Biochemist: A phenylalanine sits on one strand of the target, the epsilon subunit of F0F1 ATP synthase from Aeriscardovia aeriphila, and our nanobody is modelled against it.

The target sequence is: MMTDDSVKASRKQFDLNLVASDHPVFTSPAKFVVIPDVAGSMGFLPGHEPVLTILGKGRVRIVDAEGNRHFFDVDGGFASFDENKLTVAVPHCSEELHAAHTSAGEQA

The starting nanobody is: EVQLQESGGGLVQAGGSLRLSCAASGSSISGFNIGWYRQAPGKQREVVAVILPNGRTAYVDSVKGRFTISRDNAKNTVYLQMNSLKPEDTAVYYCNVEASSRGIRGEWGKGTLVTVSS

In silico complex, binder last:
């Protein structure tokens, strides 16, 4: 109990694994991820309770452990969070290179 | 490496039922997420159902109450029971084992065609 509480108190990130059906697409520690749940957007923080849900059409938004933002357009798939790990599995995805270039550097 | 083989597809009238099977060989899939997907002509592949190692399941809204995903770990096989079939369910159905950092790569099966006539 006490060691478990100590581990939870030190959590600043969770493991993210975004996979297309036949290969990994993006694997990184993350601070925050938003997925396009069929009922609306769903956000994940470290230590989030277990979830299993089906993705709608929209954008997966990732803030990695270093604070960098990543965006992937998806249409369907699923997301599973458990044991401080988020897996987002999609049949297809395309990376949206939104403000990832030098022109966005003034915000970072 | 895991190899997947779907079976159980065929031609069925609307309102009918089919049971699809996804037999895996090469590696155990008992510890991994398994999903059924489908691809209709001219459309992208979409998720239909998923089953987790702990037995939790999720379904796309269009099949809820009609389709049931299940797993038989002893046979290294996943099933999709499809009831009350509609012409909109016509597609090639695929199963997939999610990639993991521990070694099993995501793997598509070859697919099985389901045709639902009106």
């Amino acid at each position: 109990m006490m060691t478990d509480d100590s581990v939870k108190a030190s959590r600043k990130q969770f493991d993210l694994n975004l996979v297309a059906s036949d290969h990994p697409v993006f694997t990184s520690p993350a601070k925050f991820v938003v997925i396009p749940d069929v009922a609306g957007s769903m956000g994940f923080l470290p230590g989030h309770e277990p979830v299993l849900t089906i993705l709608g059409k929209g954008r997966v938004r990732i803030v990695d452990a270093e604070g960098n933002r990543h965006f992937f357009d998806v249409d369907g798939g699923f997301a599973s969070f458990d044991e401080n790990k988020l897996t987002v599995a999609v049949p297809h995805c395309s990376e949206e290179l939104h403000a990832a270039h030098t022109s966005a550097g003034e915000q970072a | 490496e895991v190899q997947l083989q779907e079976s159980g597809g065929g031609l069925v009238q609307a309102g009918g039922s089919l049971r699809l099977s996804c037999a895996a060989s090469g590696s155990s899939i008992s510890g991994f997420n398994i999903g059924w997907y489908r691809q209709a002509p001219g459309k992208q592949r979409e998720v239909v159902a998923v089953i987790l190692p702990n037995g939790r399941t999720a379904y796309v809204d269009s099949v809820k109450g009609r389709f049931t995903i299940s797993r038989d770990n002893a046979k290294n096989t996943v099933y999709l029971q499809m009831n009350s079939l509609k012409p909109e369910d016509t597609a090639v159905y695929y199963c997939n084992v999610e990639a993991s950092s521990r070694g099993i790569r995501g793997e598509w099966g070859k697919g099985t065609l389901v045709t639902v006539s009106s």

What else touches there?

Structural biologist: All structures and outcomes here are computed predictions, not assay measurements. Numbering is sequential along each chain, not an antibody scheme. That phenylalanine, F78, meets the binder's N33 and V50. Binder V50, L52, R56 and A58, all in CDR2, gather around the target's own L52. From the framework, V47 lies against target I54 and G77, Y37 against P91, and W108 against S21. The best design so far is our parent, and each mutation is made in it.

Biochemist: Take E98H with G106R, in CDR3. Is my colleague right to expect weaker binding than the parent's?

Structural biologist: Yes, predicted binding is weaker. In the parent, E98 rests on target T87 and G106 grazes S21 and D22. This design has no reliable pose, so I cannot say what the histidine or arginine does.

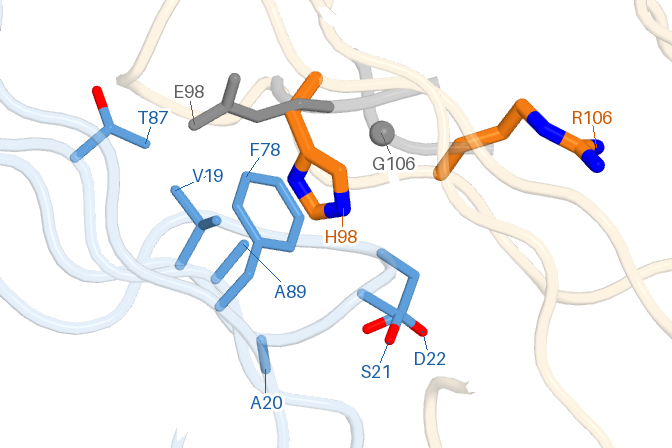
E98H and G106R laid onto the parent's pose near target S21, D22 and T87, with old side chains gray, new ones orange and target residues blue. Only one of the repeated predictions is pictured each time, with dashes for its possible hydrogen bonds; the description keeps to bonds found in a majority of the models.

Biochemist: Are R56N, T57S and Y59K, in CDR2, a predicted improvement?

Structural biologist: No, a step backward. R56 lies against target L52, while T57 and Y59 skim L52 and I54. Asparagine offers a leucine less greasy surface than arginine's long stem, which may matter, but the new pose is uncertain.

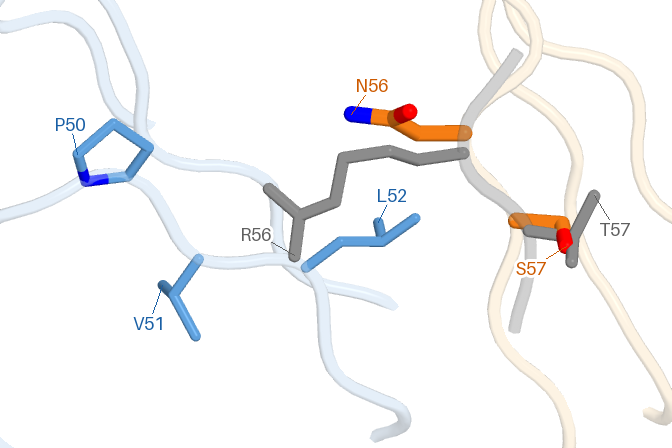
R56N and T57S with target P50, V51 and L52.

Biochemist: Does A58L with G106S retain less predicted affinity than the parent?

Structural biologist: Yes, much less. A58 nestles against target L52 and I54, where leucine may not fit. Without a trustworthy pose, I cannot separate that from adding a serine near target S21.

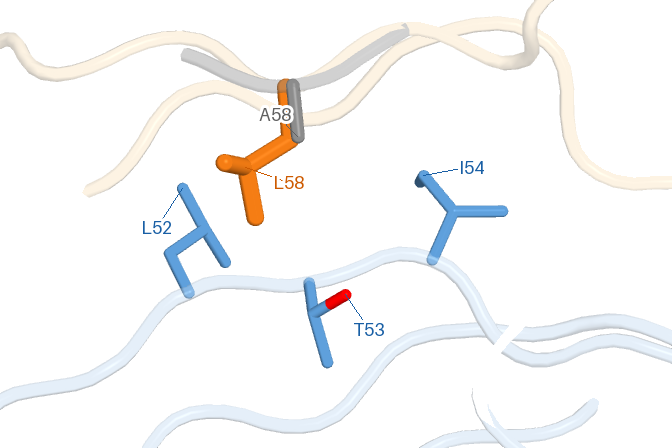
A58L laid onto the parent's pose beside target L52, T53 and I54.

Biochemist: For N54Y, T57S and E98I, does the prediction show poorer binding?

Structural biologist: Yes, far poorer. N54 and T57, in CDR2, only brush target D82 and L52, and E98 contacts T87. The design finds no convincing placement, so contacts cannot tell us which mutation is responsible.

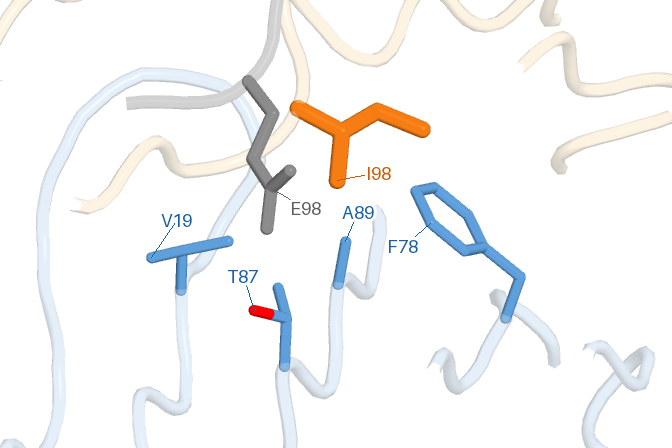
E98I laid onto the parent's pose near target V19, F78, T87 and A89.

Biochemist: Is T57L with E107K predicted to improve on the parent?

Structural biologist: No, they are roughly equal. Leucine skims target L52 just as threonine does, and CDR3 position 107 makes no lasting contact with either charge. Both seem peripheral. We keep the starting design.

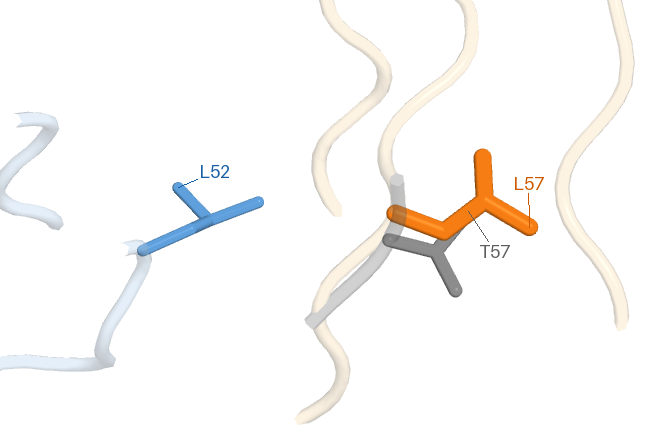
T57L beside target L52.

Biochemist: With S28T, E98V and G106F, is predicted affinity lower?

Structural biologist: No, it is much higher, and this becomes the parent. The pose shifts. Position 98 trades glutamate's contact with target T87 for valine's with V19 and A89. Where glycine hardly reaches the target, F106 spreads across V19, A20, S21, A89, V90 and P91, and binder I104 now meets V19. T28, in CDR1, stays clear like the serine it replaces. Covering that largely nonpolar patch probably explains the gain, though no mutation is isolated.

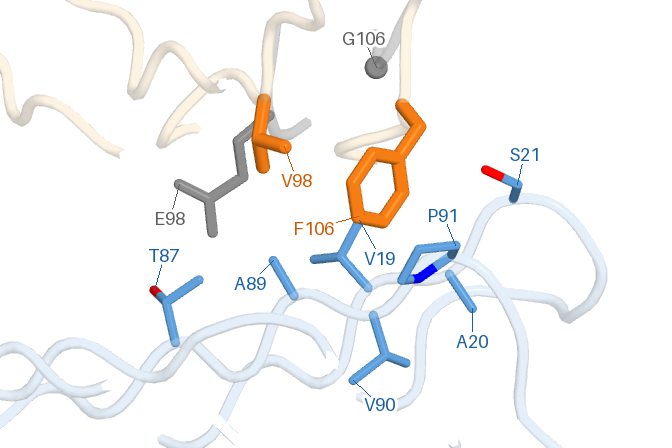
G106F and E98V with target V19, A20, S21, A89, V90 and P91.

Biochemist: Are R56L, T57I and Y59W expected to bind more poorly than this new parent?

Structural biologist: Yes, predicted binding falls. Leucine takes over arginine's contact with target L52, while I57 and W59 still only graze L52 and I54. Binder V50 even gains contact with target L52, so the contacts don't explain the loss.

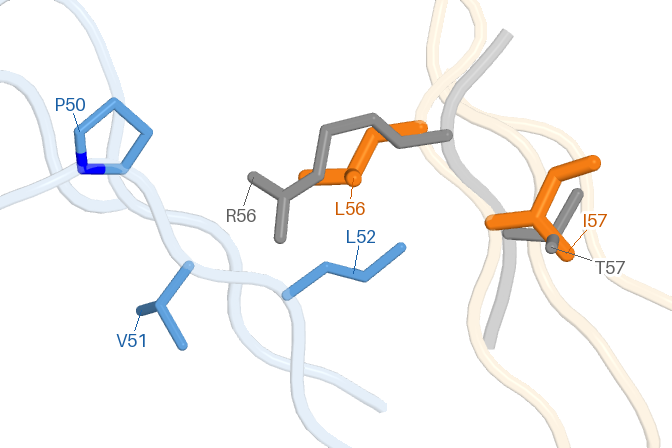
R56L and T57I with target P50, V51 and L52.

Biochemist: Is N33H with A58Y a predicted improvement?

Structural biologist: No, a large step backward. H33, in CDR1, keeps the contact with target F78 and adds a hydrogen bond to S80. Y58 still meets target L52 and I54, but binder V47 loses G77 and R56 loses L52. The tyrosine may wedge the surfaces apart, consistent with the earlier leucine there.

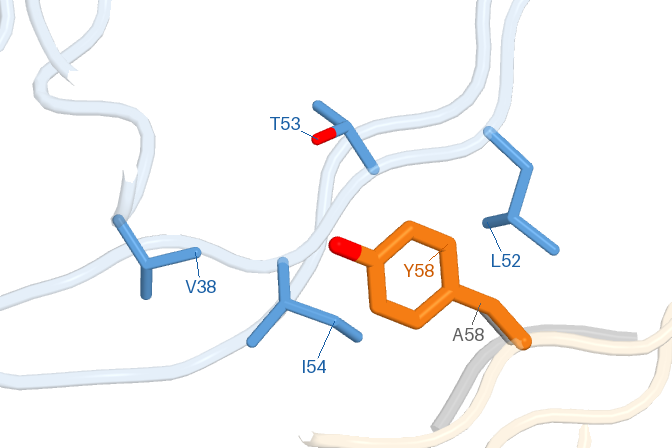
A58Y with target V38, L52, T53 and I54.

Biochemist: Do L52W, G103L and F106M retain less predicted affinity?

Structural biologist: Yes, far less. The binder's leucine touches target L52 and S80, whereas tryptophan reaches P50, V51, L52 and D82. Position 103 in CDR3 stays unengaged. M106 keeps target V19, A89 and V90 but misses A20, S21 and P91. Although binder V98 gains F78, R56 loses L52 and W108 loses P91. A flexible methionine perhaps covers less than a ring, and the tryptophan may crowd its neighbors.

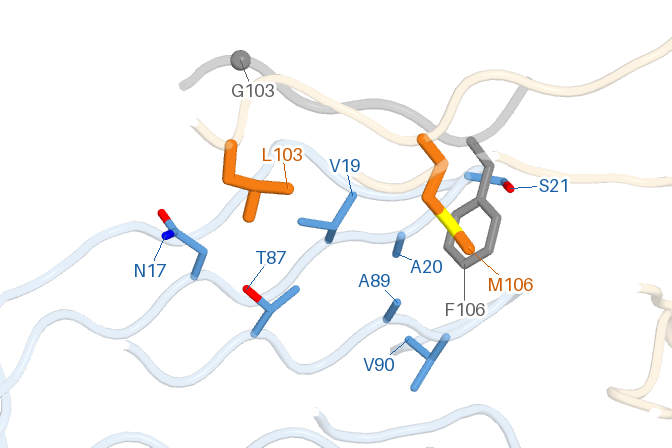
F106M and G103L with target V19, A20, S21, A89 and V90.

Biochemist: Is my colleague right to expect poorer binding from I34M with S101D?

Structural biologist: No, it is predicted to bind more strongly, and it becomes the parent. Neither position 34 in CDR1 nor 101 in CDR3 holds a contact, before or after. Elsewhere, binder V50 gains target L52, V98 gains F78 and W108 gains S21. The effect may be indirect, through how the loops settle.

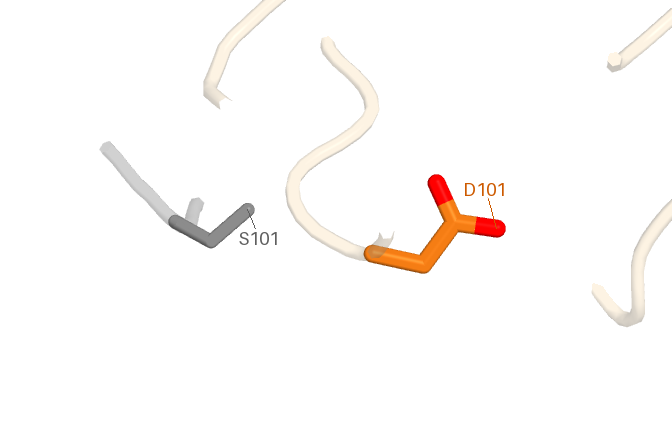
S101D, with the old binder laid onto the new pose and no target residue near enough to draw.

Biochemist: Do I104W and F106K improve the prediction?

Structural biologist: No, it is much worse. I104 lies across target N17, V19 and V25, and tryptophan keeps only V19. Lysine leaves the phenylalanine's patch for target D22, and the pose shifts. Binder V60 picks up I54, but Y37 and W108 lose P91 and R56 loses L52. An opposite charge nearby seems poor compensation for the nonpolar contacts.

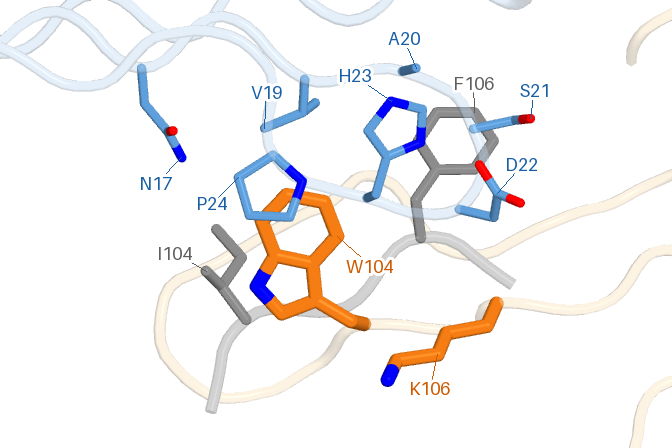
I104W and F106K, with the old binder laid onto the new pose, near target N17, V19, S21 and D22.

Biochemist: Does V98F with F106A hold less predicted affinity than the parent?

Structural biologist: Yes, much less. F98 adds target A89 and V90 to valine's contact with F78, but A106 merely grazes S21. In the shifted pose, binder L52 gains F78 and A99 gains V19, while V50 loses target L52 and I104 loses N17 and V19. A ring at 98 apparently cannot stand in for one at 106.

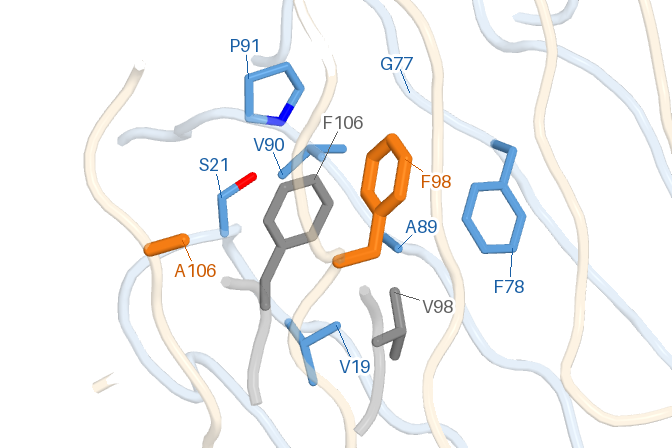
V98F and F106A with target S21, F78, A89, V90 and P91.

Biochemist: Are N33I, L52M and V98Y expected to weaken binding?

Structural biologist: Yes, the predicted loss is large. I33 keeps target F78, and M52 keeps target L52 and adds S80. Y98 leaves F78 for V19 and T87 and hydrogen-bonds to N17. Meanwhile binder F106 loses P91 and W108 loses its hydrogen bond to S21. The bulkier residue at 98 may disturb those neighbors.

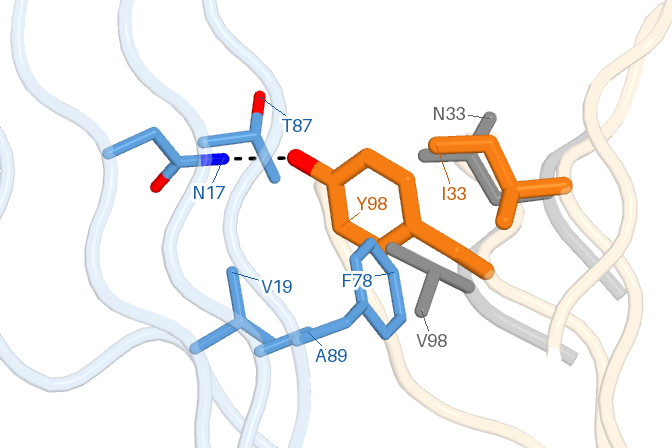
V98Y and N33I with target N17, V19, F78 and T87.

Biochemist: Is A99P with F106G, in CDR3, a predicted improvement?

Structural biologist: No, a long step backward. Proline reaches target V19, where alanine has no stable contact, but glycine gives up the ring's whole patch and just brushes D22. Binder I104 also loses N17, V19 and V25. The ring may help hold the loop in place, though proline could also reshape it.

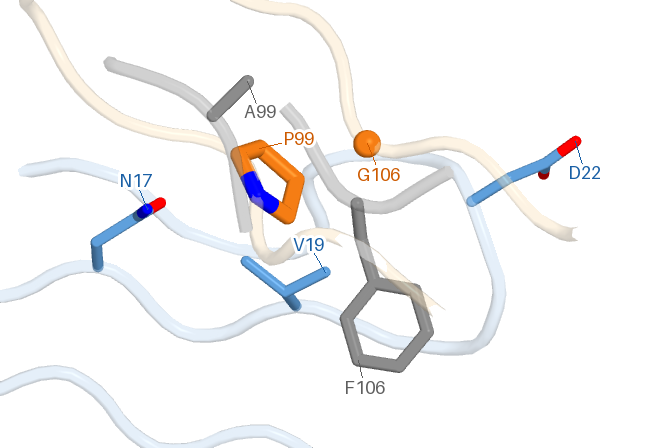
F106G and A99P, with the old binder laid onto the new pose, near target N17, V19 and D22.

Biochemist: Do V50L, L52Y and I104L retain less predicted affinity?

Structural biologist: Yes, far less. In the parent, V50 meets target L52 and F78, binder L52 meets its namesake, and I104 covers N17, V19 and V25. Enlarging both CDR2 residues could overfill their space, but there is no dependable pose to check.

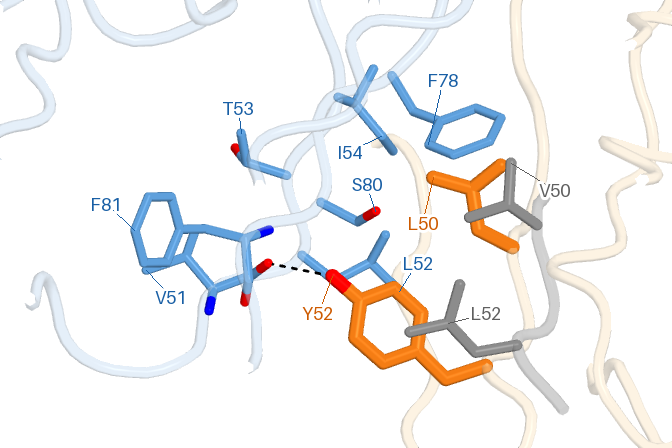
L52Y and V50L with target L52, I54, F78 and S80.

Biochemist: My colleague expects R56Y with I104R to bind more poorly. Does the prediction agree?

Structural biologist: Yes, by a wide margin. Tyrosine only skims target L52, which arginine rests against. R104 loses N17 and scarcely reaches V19 and V25, and binder W108 stops packing against S21. A charged side chain probably suits those valines less well than isoleucine does.

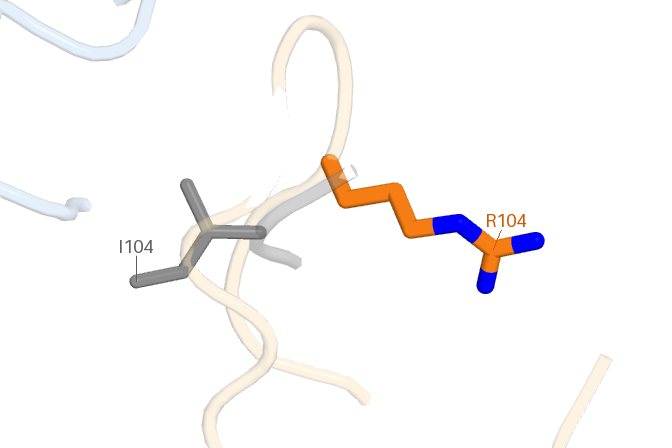
I104R, with the old binder laid onto the new pose and no target residue near enough to draw.

Biochemist: Are R56F, Y59T and F106V predicted to improve on the parent?

Structural biologist: No, they do much worse. F56 extends from target L52 to P50 and V51, and T59 grazes I54 as tyrosine does. V106 reaches only V19 and S21. Binder I104 loses V25, and W108 loses P91 while its hydrogen bond moves to the backbone of S21. Valine looks too short to span the patch.

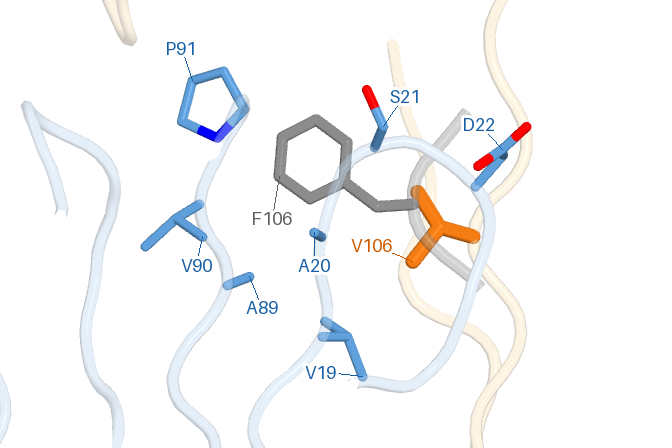
F106V with target V19, A20, S21, A89, V90 and P91.

Biochemist: Which design is best overall?

Structural biologist: The one carrying S28T, E98V and G106F, then I34M and S101D. Its predicted binding is far better than at the start, and its interface is modelled with confidence.

Its sequence is: EVQLQESGGGLVQAGGSLRLSCAASGSTISGFNMGWYRQAPGKQREVVAVILPNGRTAYVDSVKGRFTISRDNAKNTVYLQMNSLKPEDTAVYYCNVVASDRGIRFEWGKGTLVTVSS

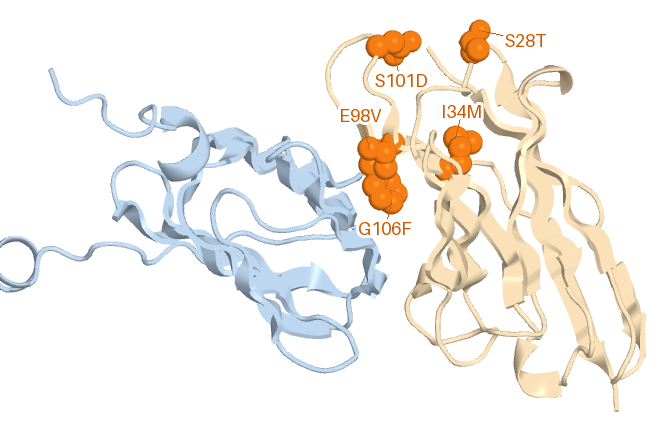
The whole final complex, target pale blue and binder pale orange, with side chains that differ from the start as orange spheres.

Biochemist: So what does this target want from a binder?

Structural biologist: The predictions favor close, mostly nonpolar packing. In CDR3, that means an aromatic ring at 106 over target A20, S21 and A89 through P91, isoleucine at 104 on N17, V19 and V25, and a compact valine at 98 against F78. Framework W108 hydrogen-bonds to target S21 and joins Y37 on P91. Around target L52, I54 and F78, they favor modest side chains, the binder's N33, V47, V50, L52 and A58, along with the long stem of R56.

They disfavor smaller or charged replacements for F106, tryptophan or arginine at 104, rings at 98, and extra bulk at 50, 52 or 58. New hydrogen bonds do not rescue designs that lose packing elsewhere. Since the mutations always come in groups, each single-position preference remains an inference.